# Mutating a minibinder against an iron-sulfur cluster assembly accessory protein

The target was an iron-sulfur cluster assembly accessory protein from Comamonadaceae, or possibly one domain of it. Its site consisted mainly of β-strands, bordered by loops and helical segments carrying several charged side chains.

Target sequence: MSFQLTAAAAREIQAAAARSGATGMALRVAAKPAPDGIAYGMGFDEPAPEDEVAVFAGLTVLIAGPSRPLLADTVLDYVELDGGGHDFIFVQPPQPPDCATRRRGCGSGGCSSCD

Starting 77-residue minibinder: GETYLAARAPFDRDDDRNIFVFFQKRVDGRVVERGAAIERPSGLRPGLYSEQSSPFFDQPVVPISKERFERLAALVR

Computed backbone of the complex, before any changes:
Amino acid sequence: MSFQLTAAAAREIQAAAARSGATGMALRVAAKPAPDGIAYGMGFDEPAPEDEVAVFAGLTVLIAGPSRPLLADTVLDYVELDGGGHDFIFVQPPQPPDCATRRRGCGSGGCSSCD
Amino acid sequence: GETYLAARAPFDRDDDRNIFVFFQKRVDGRVVERGAAIERPSGLRPGLYSEQSSPFFDQPVVPISKERFERLAALVR
Repeated sequence: MSFQLTAAAAREIQAAAARSGATGMALRVAAKPAPDGIAYGMGFDEPAPEDEVAVFAGLTVLIAGPSRPLLADTVLDYVELDGGGHDFIFVQPPQPPDCATRRRGCGSGGCSSCD
Repeated sequence: GETYLAARAPFDRDDDRNIFVFFQKRVDGRVVERGAAIERPSGLRPGLYSEQSSPFFDQPVVPISKERFERLAALVR
């Protein structure tokens, strides 16, 4: 259970494929570290022998080895934004408590001293 | 005036399949069109753009020709 993709995201990706002449192609998902967190890339591609392959709601997803750790427990969703419109969003799991002490008093956003 | 910009984001090794091109058209400093593509030795393929998949804002960007922008944009229109 490494990477997951919602049915909403799968439907929009397949619609984008039809608009771009890529119907039936697999979606390559890639990730790398960036100053603001993790940067993600998405594009239609063909499978390669070393790819990890997963299927979600009929959409084939390809993940190369270097991206796998950064996509662990990540969910790709397609959601409505504030102000209307929609976008793809990569949802990371909640981070474990920091500081090896597992303090419960950190609270969200206020954990700078605990971190 | 019109400005055409791109950033290449090798998400892996440069000779790997994870080379993304993020591209923008700007008019008077405002982004009016943007997209993504995946670059292969065999050619370009359409990509998907997301605000969270936008290393374009955190990576070196270079100007590109109008002709190159139009080839990239045609992939995703």

All structures were computed, as was every verdict on whether binding rose, fell or held; nothing was measured. Each step mutated the parent sequence, meaning the best binder up to that point.

## Step 1: S50P+E51R

This pair was predicted to strengthen binding and became the parent sequence. In a binder loop, S50 had packed against target F88 and hydrogen-bonded to its backbone. Proline spread its nonpolar ring across target Y40, M42, F88 and F90. At the start of helix 1, position 51 exchanged a backbone hydrogen bond to target D87 for a backbone-to-backbone bond with F88. Either mutation could have helped.

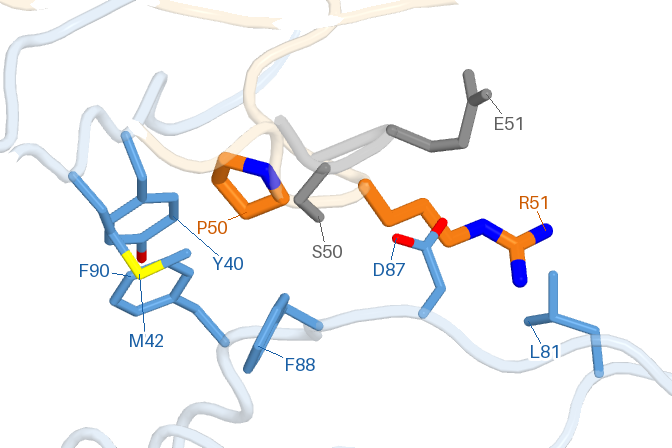
S50P+E51R beside target Y40, M42, D87, F88 and F90, with old side chains gray, new ones orange and target residues blue. Each close-up shows one of several predicted models, with close polar atoms joined by dashes; the text counts only contacts that most of the models share.

## Step 2: R51A

R51A scored level with the parent sequence and was not kept. Alanine preserved the backbone bond to target F88 and touched D87, suggesting that the main chain mattered more here than arginine's charge.

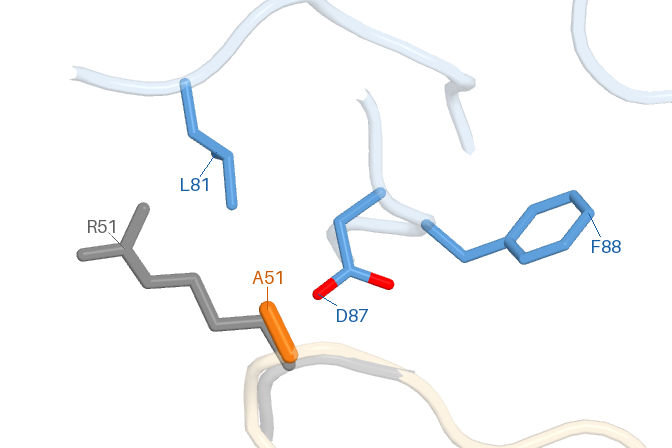
R51A beside target L81, D87 and F88.

## Step 3: R17E

By the model, R17E was more likely to bind, and it was carried forward. On binder strand 2, arginine had bridged to target E50 but sat near the positive target R28. Glutamate made no lasting contact, while binder N18 gained packing and a hydrogen bond with R28. Relieving repulsion plausibly outweighed the lost salt bridge.

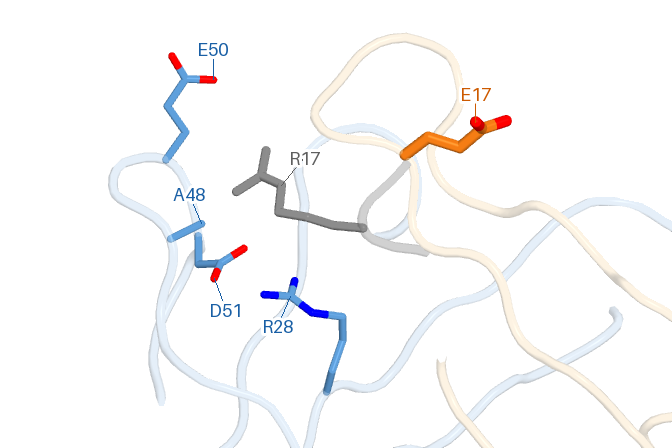
R17E near target R28, A48, E50 and D51.

## Step 4: D14G+S53A

Predicted binding was essentially unchanged, so the parent sequence stayed. Binder loop residue D14 had only grazed target P66, and glycine made no steady contact. In helix 1, alanine gave up serine's hydrogen bond to the backbone of target Y40, which appeared dispensable in this combination.

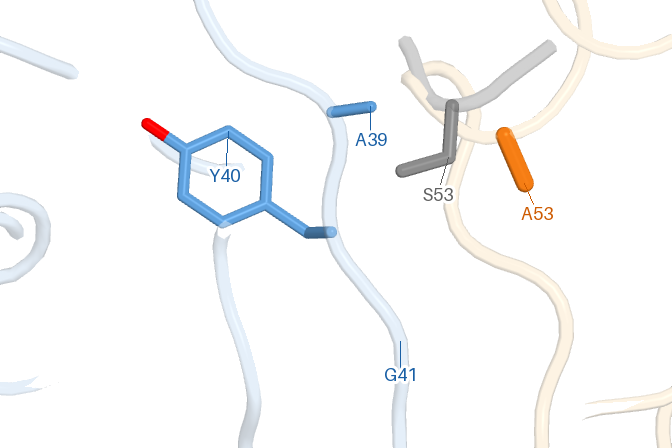
S53A beside target A39, Y40 and G41.

## Step 5: R51F+F57D

These helix 1 mutations scored on a par with the parent sequence and were dropped. R51 had by now formed a salt bridge with target D87 and packed against I89. Phenylalanine lay against target L81 and D87, retaining the F88 backbone bond. Position 57, previously free of contacts, brought a negative charge near target D36.

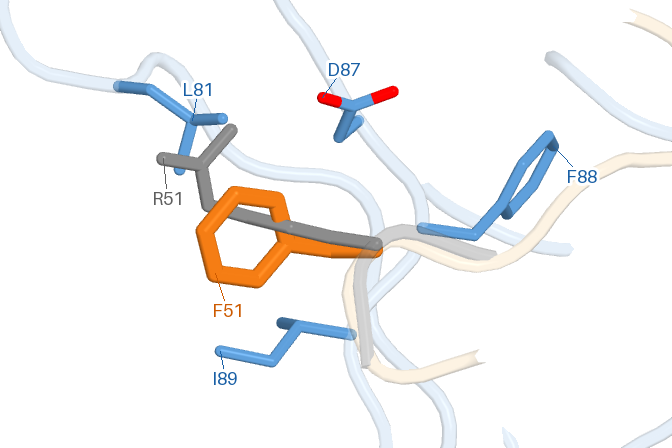
R51F among target L81, D87, F88 and I89.

## Step 6: R51Q

R51Q was predicted to weaken binding and was discarded. Glutamine lost the packing, the salt bridge and the backbone bond to target F88, leaving a backbone hydrogen bond to D87 like that of the original glutamate. Since alanine and phenylalanine had been tolerated without a salt bridge, the F88 bond was the likelier cause.

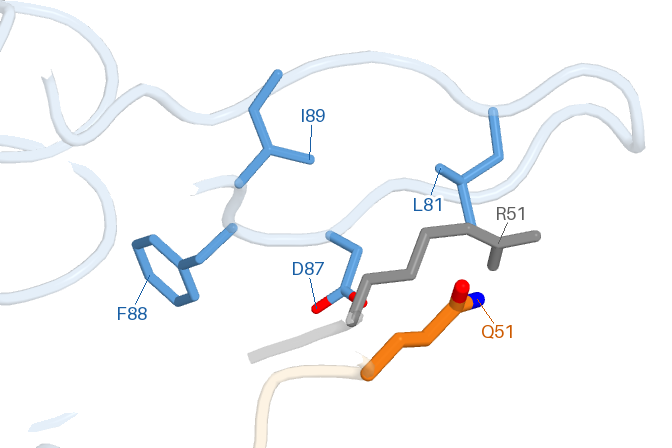
R51Q near target L81, D87, F88 and I89.

## Step 7: D12E+P55R

The pair was superior by the score and became the parent sequence. On binder strand 1, the longer glutamate kept its packing on target P66 but lost A64 and the hydrogen bonds to S67. In helix 1, P55 no longer had a steady partner, whereas arginine bridged to target D36, hydrogen-bonded to the I38 backbone and packed on A39. Reaching this acidic loop was a plausible benefit, although neither mutation was tried alone.

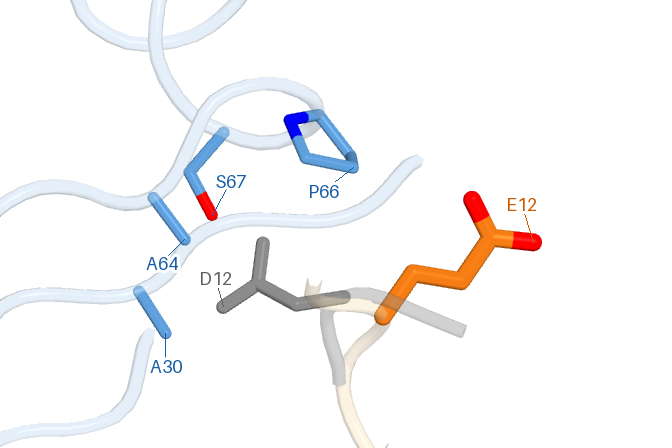
D12E near target A30, A64, P66 and S67.

## Step 8: F56Y

F56Y scored below the parent sequence and was not retained. The helix 1 phenylalanine had rested against target K32 and A39. Tyrosine only brushed these and Y40, and binder R55 lost its packing on A39. The added hydroxyl may have unsettled a close fit.

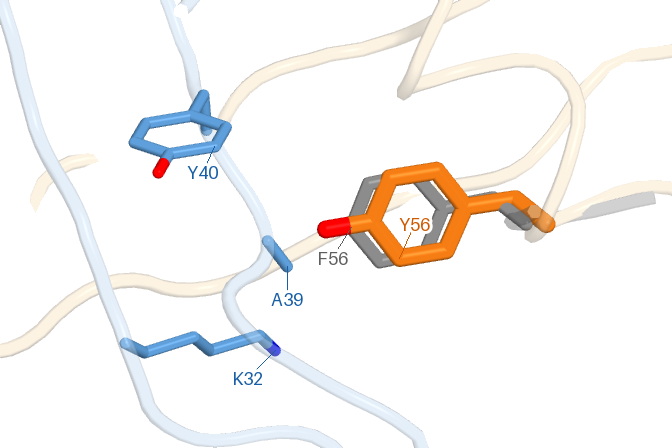
F56Y beside target K32, A39 and Y40.

## Step 9: F11Q+R34I

This variant was predicted to weaken binding greatly and was rejected. From binder strand 1, F11 had covered target A30, A31, K32, A39, Y40 and G41, a surface whose small residues left room for a ring. Glutamine held none of these contacts. On strand 3, isoleucine abolished R34's salt bridge with target D87. Both losses could have contributed.

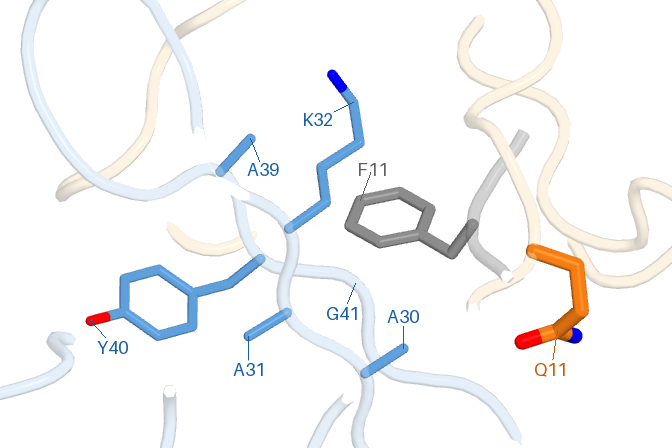
F11Q near target A30, A31, K32, A39, Y40 and G41.

## Step 10: E39R+F56Y

The model rated this pair far less likely to bind, and it was set aside. Position 39, on binder strand 3, had no steady target contact in either form. Y56 this time packed on target K32, A39 and Y40 and hydrogen-bonded to the A39 backbone, but binder F11 shifted from target A30, A31 and K32 toward R28. That displacement may have been costly, though it could not be assigned to one mutation.

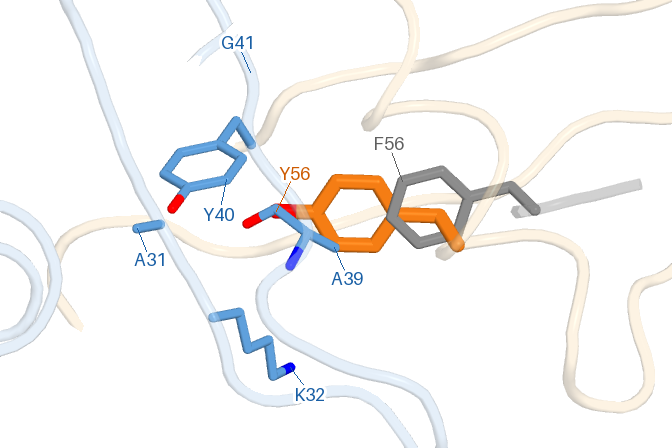
F56Y among target A31, K32, A39, Y40 and G41.

## Step 11: N18V

N18V left predicted binding about the same and was not adopted. On binder strand 2, valine packed against target R28 as asparagine had, so a polar group seemed unnecessary. New contacts from binder R13, including a salt bridge to target D45, brought no evident gain.

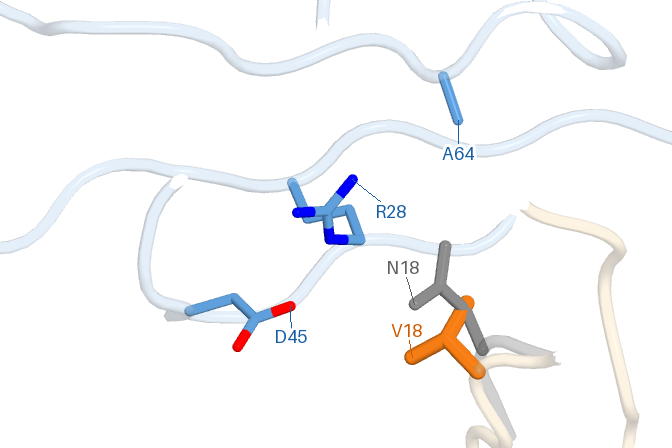
N18V near target R28, D45 and A64.

## Step 12: D15P+N18V

This combination was inferior by the score, and the parent sequence stood. V18 again packed on target R28, while binder loop position 15 had no steady contact before or after. Because N18V alone was neutral, proline was implicated. It may have reshaped the loop, since neighbouring D14 moved from target E50 to P66.

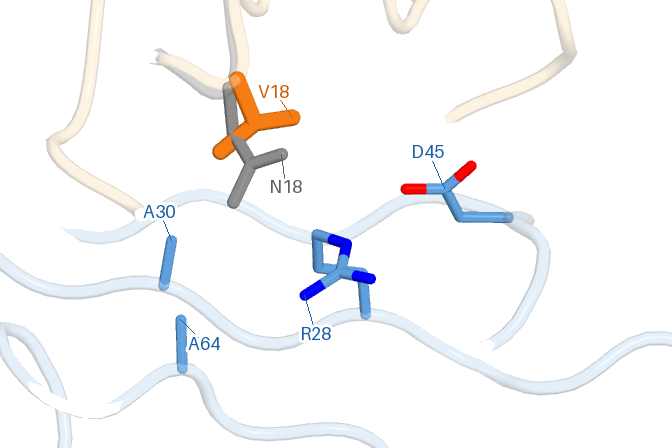
N18V near target R28, A30, D45 and A64.

## Step 13: L75Q

L75Q was less likely to bind, by the model, and was dropped. In binder helix 2, the backbone hydrogen bond to target S20 passed from position 75 to V76. That small exchange did not readily explain the result.

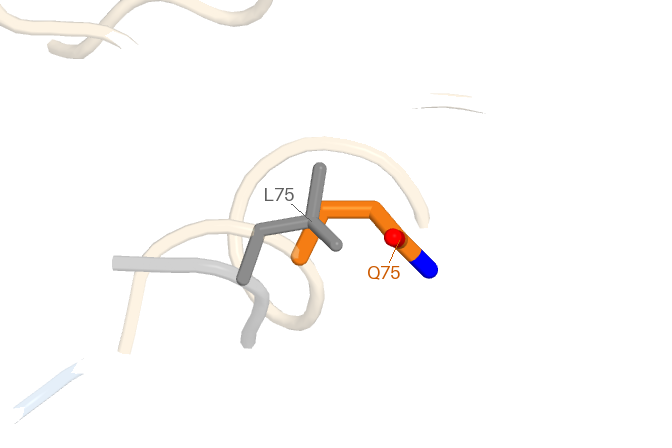
L75Q, with no target residue close enough to be drawn.

## Step 14: I38L

I38L made no appreciable difference to the score and was not kept. On binder strand 3, leucine preserved isoleucine's packing on target G43 and added D45. Either aliphatic shape apparently fitted.

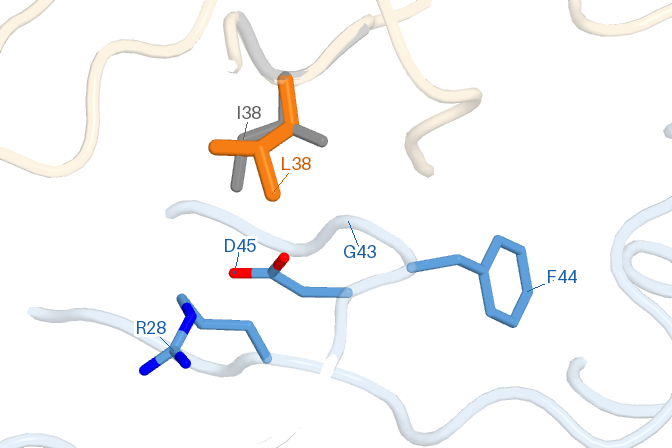
I38L near target R28, G43, F44 and D45.

## Step 15: P50R+F56Q

The pair scored far below the parent sequence and was discarded. R50 still touched target M42 and F90, but traded proline's packing on F88 for a hydrogen bond to its backbone. Q56 kept target A39 and bonded to the I38 backbone, but lost K32. Binder R34 also lost its salt bridge to target D87. The new hydrogen bonds seemed poor compensation for nonpolar packing, though the two mutations' shares were unresolved.

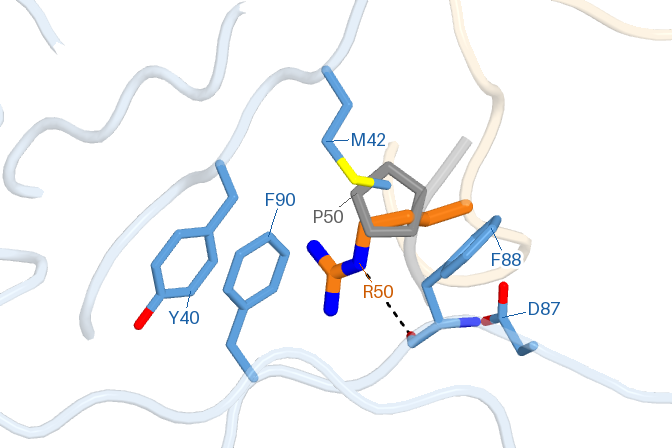
P50R among target Y40, M42, D87, F88 and F90.

## Step 16: F20L+S53K

This pair was far inferior by the score and was rejected; the model could not place the binder reliably. In the parent sequence, F20 on strand 2 had covered target A30, G41 and M42, and S53 had bonded to the target Y40 backbone. Leucine may have underfilled its site, or lysine crowded its own, but no trustworthy structure distinguished these possibilities.

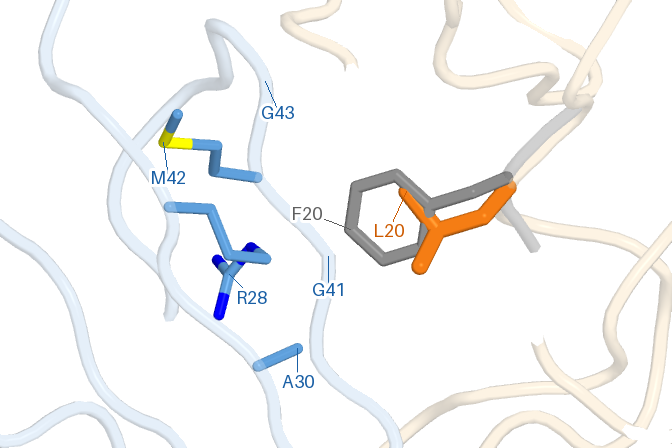
F20L near target R28, A30, G41, M42 and G43.

## The best design and what the target wants

The best design came from step 7 and carried D12E+R17E+S50P+E51R+P55R. It scored far above the start, with a confidently predicted interface.

Final sequence: GETYLAARAPFERDDDENIFVFFQKRVDGRVVERGAAIERPSGLRPGLYPRQSSRFFDQPVVPISKERFERLAALVR

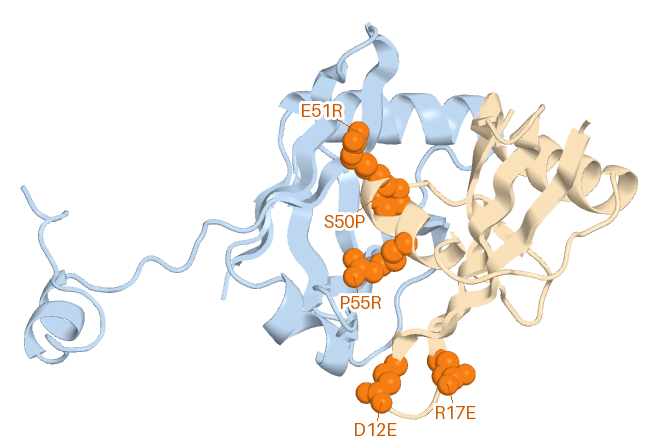
The final complex, with the target pale blue, the binder pale orange and side chains that differ from the start as orange spheres.

The predictions favored nonpolar cover for the target's strands: phenylalanines at binder positions 11, 20 and 56 over the surface around target A30, A39 and G41, with binder L48 and P50 against target M42 and F88. The cases for F11, F20 and P50 rested on paired mutations, and L48 was never varied.

Backbone bonds joined binder positions 46, 48 and 51 to target F44, M42 and F88. Position 51 accepted arginine, alanine or phenylalanine, each preserving that bond. Around this core, the favored design set arginines 34, 40, 45 and 55 against target acids D87, D45, E46 and D36, and had glutamate rather than arginine at 17, near target R28.

The predictions argued against glutamine at binder positions 51 and 75, tyrosine at 56, probably proline at 15, and combinations that shrank the interface phenylalanines or made them polar.